Side-chain changes in a nanobody against a CinA domain protein

The target is a CinA C-terminal domain-containing protein from Pseudomonadota: MERYSDAHLQSLTQALANAMTSGQNMLVTAESCTGGWLAKCCTDRAGSSAWFLYGIVSYSNHAKQRFLNVSPRTLSTFGAVSEQTAAEMAAGALAEPEATISVAITGIAGPTGGSPEKPVGMVCFAWADRTGTVTTATHHFAGNRDEVRRAAVATAIEGLLKTGNMTTGH

The starting nanobody, numbered sequentially along its chain, is: QLQLVESGGGLVQAGGSMRLSCAASGFDPGTALGWHRQAPGKQRELVAKILLGFTTYDDSVKGRFTISRDNTKNTVYLQMNSLKVEDTAVYYCAAKVRGLLALETYWGQGTQVTVSS

Predicted complex (target, then binder):
């Protein structure tokens, strides 16, 4: 059973494209366990260059430090799968002046790599924008590796729809 | 040209306060800026960083140091309160700019902070 089918992800991505365009946002993504799937969803649409700038897949601690400015202390203190690391990944992705909003995903897709404190299916998120607002979340997804990754992509998009909201009052 | 110029260092008694400034000429206001320090015989370590409103601090300085940024002047500050002898170091301003592949770090020349007991 695919809770987040390809059609469902396409529907979320359509809503994302509309929201980013209407808000005049330029999205950047920072992915780990999803391996670039979120960026692929964004670029599956024709015309996505109007609202999607780039994605970084930081699959190792070294990559998080080098490409996303995640501090070594954060990684040693909280681990790669943490809201603190996700927050720094999202902030680091905004280093480009054209970017207006970011999302970060770091988690344990399985089937291995979990611990009692951080079980398989644990995924941390951060959403950031150029106003300096950062929100984070942690979800625990059921299912196999594919299902966890799909759920993480969907959750990232849903958070962008809430965080990249339609407000024009700023 | 891209340039980082630190100022404000010097000698201060333990428990005192000091403010460092870094003028970040040529950098976009959205550039990630920060302060690192290097004590004698130690490696350079992050003290604080700021990108937009997002700040990160080393645990040893939390609650005592505050990083802030004036985007109109493209200047980053480090307010250092309750200074300890252990804070003695050369303090470097840093900027992270997206290069071809990874973030590239630009460094200032450094300013000495000496905390005496």
């Amino acid at each position: 059973m695919e809770r987040y089918s390809d059609a469902h992800l396409q529907s979320l991505t359509q809503a994302l494209a509309n929201a980013m365009t209407s808000g005049q946002n330029m999205l950047v993504t920072a992915e780990s366990c999803t391996g670039g799937w979120l960026a692929k969803c964004c670029t599956d649409r024709a015309g996505s260059s109007a609202w999607f700038l780039y994605g970084i897949v930081s699959y190792s601690n070294h990559a998080k430090q080098r490409f996303l400015n995640v501090s070594p202390r954060t990684l040693s203190t909280f681990g790669a799968v943490s809201e603190q690391t996700a927050a720094e990944m999202a902030a680091g992705a905004l280093a480009e002046p054209e970017a207006t909003i970011s999302v970060a995903i770091t988690g344990i897709a399985g089937p291995t790599g979990g611990s009692p404190e951080k079980p398989v299916g644990m995924v941390c998120f951060a959403w950031a924008d150029r106003t300096g607002t950062v929100t984070t979340a942690t979800h625990h997804f059921a299912g196999n590796r594919d299902e966890v990754r799909r759920a993480a992509v969907a959750t990232a998009i849903e958070g962008l729809l809430k965080t990249g909201n339609m407000t024009t009052g700023h | 040209q891209l340039q980082l110029v630190e100022s404000g260092g010097g000698l201060v008694q333990a428990g005192g306060s000091m403010r460092l400034s870094c003028a970040a000429s040529g950098f976009d206001p959205g550039t990630a800026l920060g302060w690192h320090r290097q004590a004698p015989g130690k490696q350079r370590e992050l003290v604080a960083k700021i990108l937009l409103g997002f700040t990160t601090y080393d645990d040893s300085v939390k609650g005592r140091f505050t990083i802030s940024r004036d985007n109109t002047k493209n200047t980053v500050y480090l307010q250092m309160n309750s200074l300890k002898v252990e804070d003695t170091a050369v303090y470097y301003c840093a900027a992270k700019v997206r290069g071809l592949l990874a973030l590239e770090t630009y460094w200032g020349q450094g300013t000495q902070v000496t905390v005496s007991s």

All structures and binding changes here are a model's predictions, not experimental observations.

The first mutant pairs G30M in the nanobody's CDR1 with G53D in CDR2. G30 grazes target L94, A95 and R130, and G53 grazes target G132. The pair is expected to reduce affinity. No reliable pose emerges, so crowding at either glycine is only a possible cause.

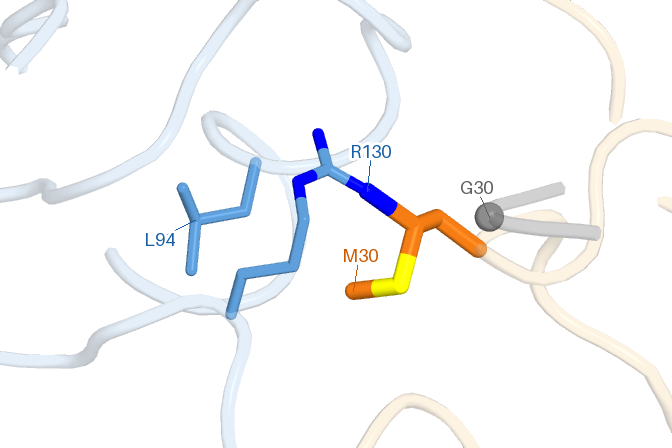
G30M with target L94 and R130, showing the old side chain in gray, the new one in orange and target residues in blue. Dashes in these pictures mark polar contacts in a single prediction; the discussion ignores those that don't recur across predictions.

K49Y, also made on the starting design, replaces a CDR2 lysine that hydrogen bonds to the backbone of target N69 and forms a salt bridge with target E88. This mutation is expected to reduce affinity. The tyrosine's placement is uncertain, but a neutral ring cannot form a salt bridge, which probably contributes.

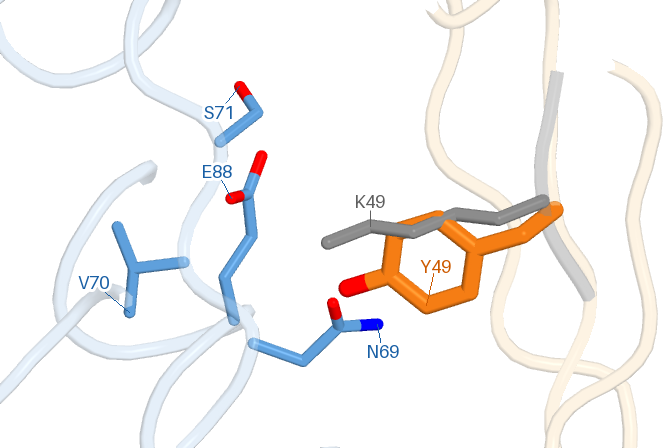
K49Y with target N69, V70, S71 and E88.

G53A and L101D alter two marginal contacts, G53 with target G132 and the CDR3 residue L101 with target F67. Together they are expected to reduce affinity, and the complex is not modelled with confidence. A carboxylate may be unwelcome beside phenylalanine, or CDR2 may need its flexible glycine.

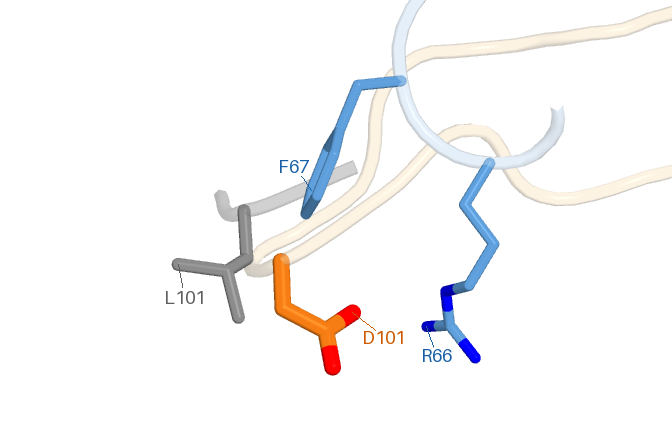
L101D with target R66 and F67.

R98G removes a CDR3 side chain that hydrogen bonds to the backbone of target F67 and lies against target E96, forming a salt bridge. It is expected to reduce affinity sharply. No dependable pose remains. Glycine can replace none of those side-chain interactions and may also loosen the loop.

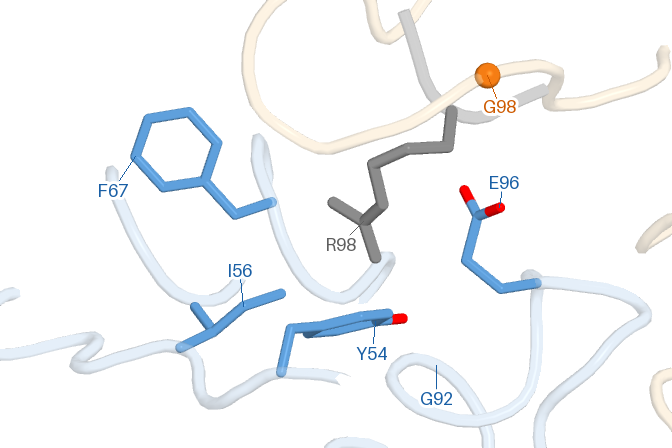
R98G laid onto the earlier design's pose, with target Y54, I56, F67, G92 and E96.

R98K changes the same arginine, the partner of target F67 and E96, while G53Q adds a side chain near target G132. This combination is also expected to reduce affinity greatly, leaving the binding geometry unclear. Lysine keeps the charge, so arginine's flat, hydrogen-bonding head may be what matters, although G53Q could account for the loss.

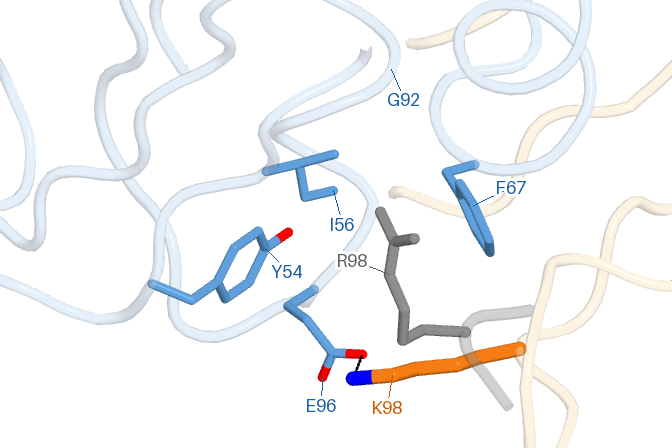
R98K with target Y54, I56, F67, G92 and E96.

K49T shortens the residue that reaches target N69 and E88, and L101G removes the leucine brushing target F67. The two are expected to reduce affinity. There is no trustworthy structure, but threonine, like tyrosine before it, lacks the positive charge that seems useful opposite target E88.

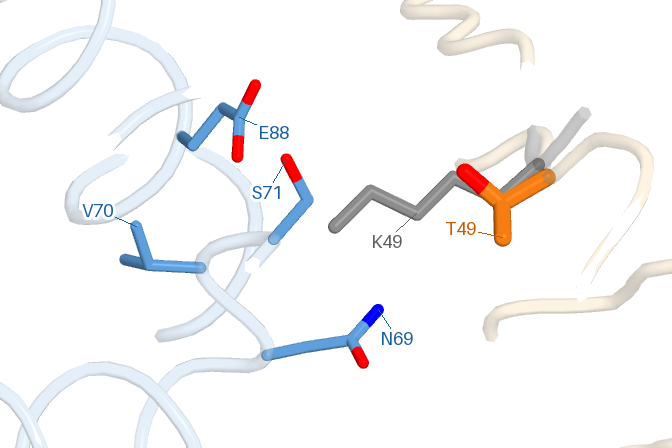
K49T with target N69, V70, S71 and E88.

Another mutant combines T56N in CDR2 with L101D. The original residues make only glancing contact with target E88 and F67, respectively. These changes are expected to reduce affinity, and the pose is again unresolved. Both mutants containing L101D fare poorly, which casts suspicion on the aspartate without isolating it.

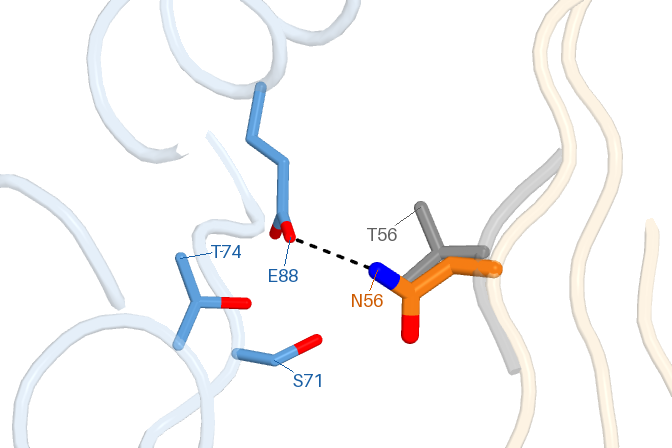
T56N with target S71, T74 and E88.

G30W and L101Y place aromatic rings where glycine skims target L94, A95 and R130 and leucine skims target F67. They are expected to reduce affinity substantially. With no credible pose, contacts cannot explain this, though either ring may be too bulky. The starting nanobody remains the best design so far.

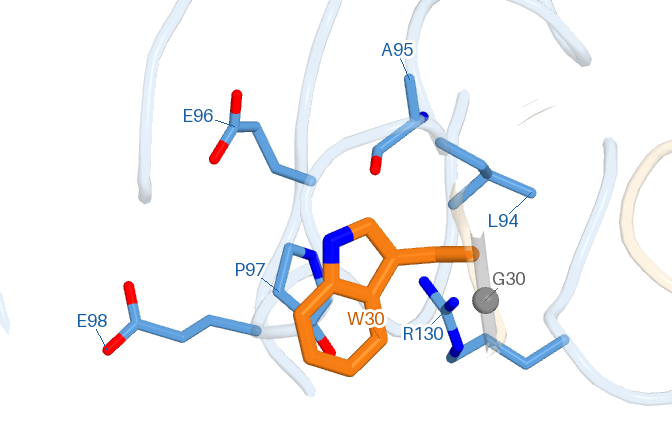
G30W laid onto the earlier design's pose, with target L94, A95, E96, P97, E98 and R130.

A32F enlarges a CDR1 alanine that only just reaches target N69. The mutation is expected to enhance affinity greatly. The ring rests against target N69, A91, G92 and A95, and new hydrogen bonds join binder K49 to target S71 and binder R98 to the backbone of target G92. Small alanine and glycine residues leave room on a surface, so phenylalanine probably fills a gap and buries nonpolar area. This mutant becomes the best design so far, and A32F is carried forward.

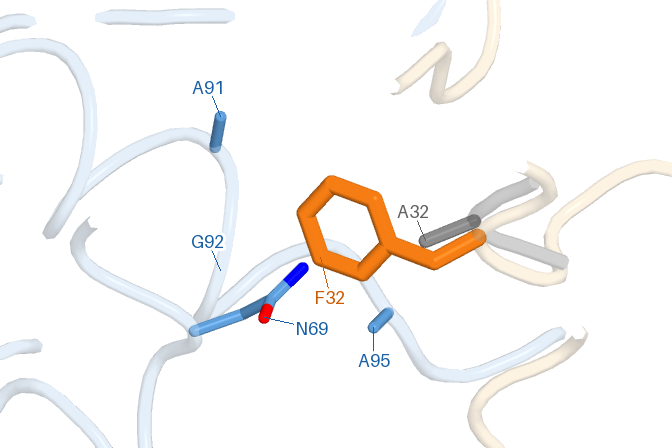
A32F with target N69, A91, G92 and A95.

On that background, F54W changes a CDR2 phenylalanine lying against target A91, L94, A128, G132, T133 and V134. The swap is expected to reduce affinity. Tryptophan keeps target A91 and V134 and reaches A87, but loses the others. The larger ring apparently sits less well in this version of the loop.

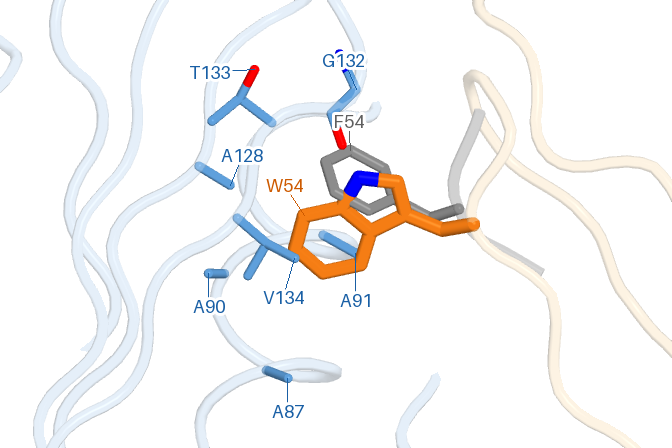
F54W with target A87, A90, A91, A128, G132, T133 and V134.

F54L instead puts a smaller, aliphatic residue on the same largely nonpolar patch. It is expected to leave affinity about unchanged from the best design so far. Leucine contacts only target A91, and binder K49 loses its hydrogen bond to target S71. The thinner contacts do not explain the neutral result, and F54 is retained.

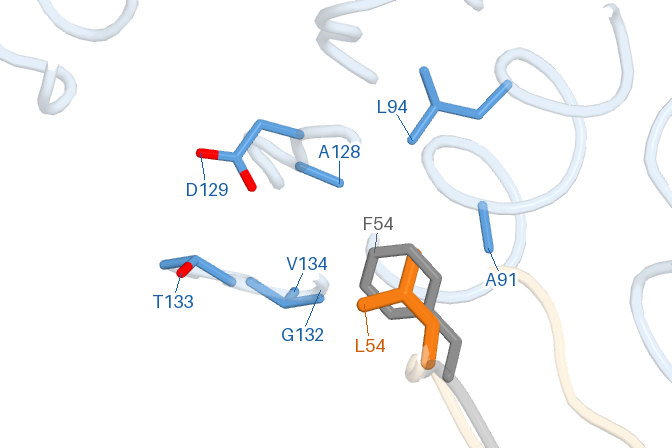
F54L with target A91, L94, A128, D129, G132, T133 and V134.

T56P replaces a threonine that now lightly touches target S71 and E88. Proline here is expected to reduce affinity severely, and no reliable complex is predicted. Because proline restricts the backbone and lacks an amide hydrogen, the likely cause is a distorted CDR2 rather than a lost contact.

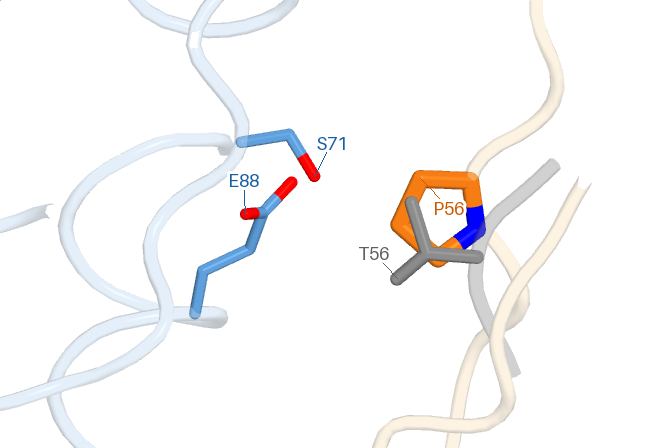
T56P with target S71 and E88.

D28A and G53H change a CDR1 aspartate resting on target P97 and the glycine next to target G132. Jointly they are expected to reduce affinity. Alanine scarcely reaches target P97, while histidine settles against target T131 and G132. The added contact may fail to offset the lost one, or replacing G53 may itself be costly.

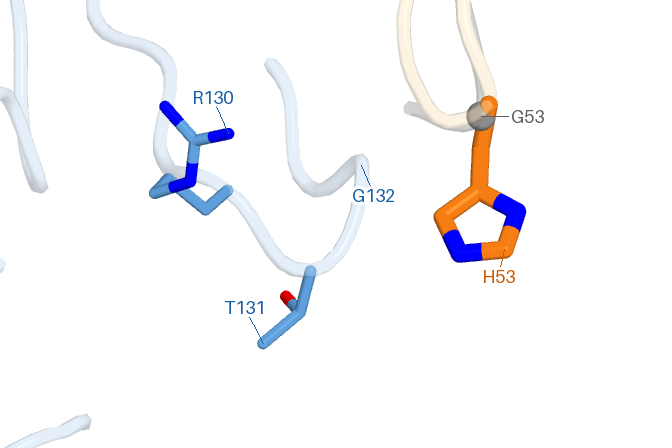
G53H with target R130, T131 and G132.

L52Y exchanges a CDR2 leucine that leans on target R130. This substitution is expected to enhance affinity. Tyrosine contacts the same arginine, and the hydrogen bond from binder K49 to target S71 disappears, so the contacts alone do not explain the gain. An aromatic ring may simply suit arginine's flat, charged group better than leucine does. The best design so far now carries A32F and L52Y.

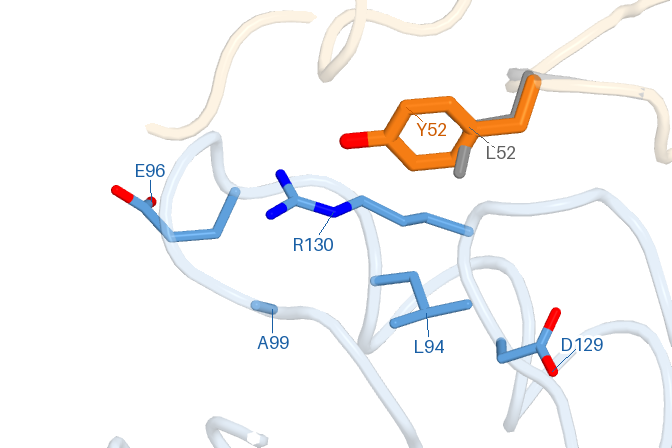
L52Y with target L94, E96, A99, D129 and R130.

Y52N with F54L replaces two CDR2 rings, the tyrosine on target R130 and the phenylalanine on target A91, L94, A128 and G132 through V134. The double mutation is expected to reduce affinity markedly. Asparagine still touches target R130 and makes a backbone hydrogen bond with target G132, while leucine keeps target A91, G132 and V134.

Elsewhere, binder L51 trades target A95 for A91, binder K96 gains a hydrogen bond to target N69, and binder R98 gains a salt bridge with target E96 but loses its packing against target Y54. New polar contacts thus do not guarantee a better prediction. Since F54L alone is roughly neutral beside L52, the small, polar asparagine is the likelier culprit, although the mutations may interact.

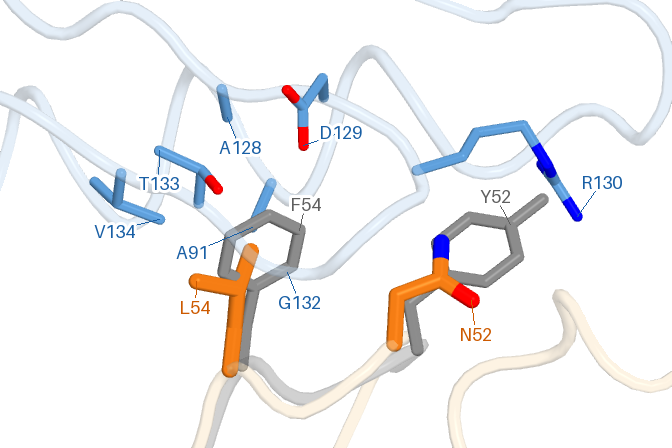
F54L and Y52N with target A91, A128, D129, R130, G132, T133 and V134.

F54W with T56S, again on the design carrying A32F and L52Y, enlarges the ring on the patch around target A91 and V134 and trims the threonine that grazes target E88. The pair is expected to enhance affinity. Tryptophan lies against target E88, A91, G132 and V134, and serine still only grazes target E88. Binder L51 gains contact with target A91, while binder Y52 adds contact with target L94 and a hydrogen bond to target R130.

F54W is unfavorable in its earlier setting, so context seems decisive. The smaller serine, the tyrosine at 52, or both may help the loop accommodate tryptophan, but no mutant separates these possibilities. Both mutations are kept.

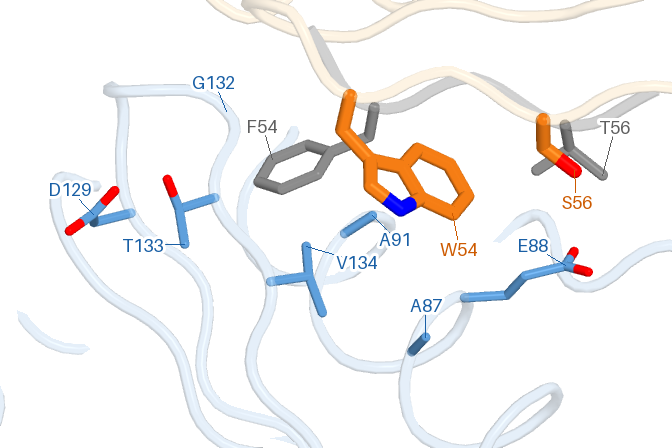
F54W and T56S with target A87, E88, A91, D129, G132, T133 and V134.

The best design overall carries A32F, L52Y, F54W and T56S, which together are expected to enhance affinity greatly over the start. Its complex is confidently modelled, and its sequence is: QLQLVESGGGLVQAGGSMRLSCAASGFDPGTFLGWHRQAPGKQRELVAKILYGWTSYDDSVKGRFTISRDNTKNTVYLQMNSLKVEDTAVYYCAAKVRGLLALETYWGQGTQVTVSS

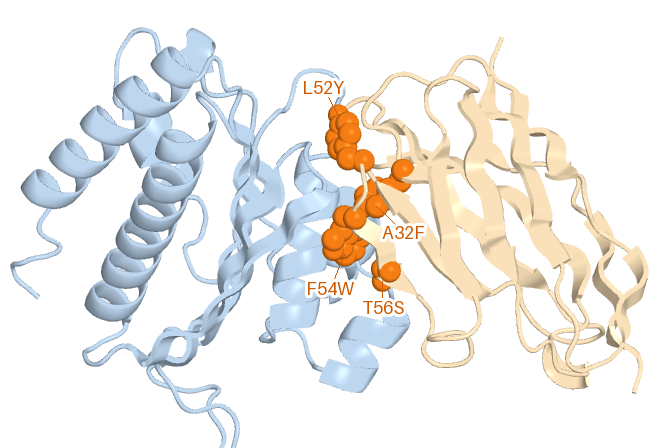
The whole final complex, with the target pale blue, the binder pale orange and side chains that differ from the start as orange spheres.

Against this target, the predictions favor a binder that covers the helix around target A91 and its neighboring surface with aromatic and nonpolar side chains. The clearest preference is phenylalanine at binder position 32, over target A91, G92 and A95. Tyrosine at 52 suits target R130, with binder L51 alongside. Position 54 accepts hydrophobic residues, but tryptophan is favored only in the design that also has Y52 and S56.

Around this core, the predictions favor keeping binder K49 opposite target N69 and E88, and binder R98, which in the final model hydrogen bonds to target Y54 and the backbones of target F67 and G92. Binder D58 pairs with target R73, binder D28 rests on target P97, and binder L101 through L103 cover target F67. The predictions disfavor removing the charge at 49 or 98, proline at 56, and asparagine at 52 combined with leucine at 54. Keeping binder G30, G53 and L101 is also the safer choice, although that evidence comes entirely from paired mutations.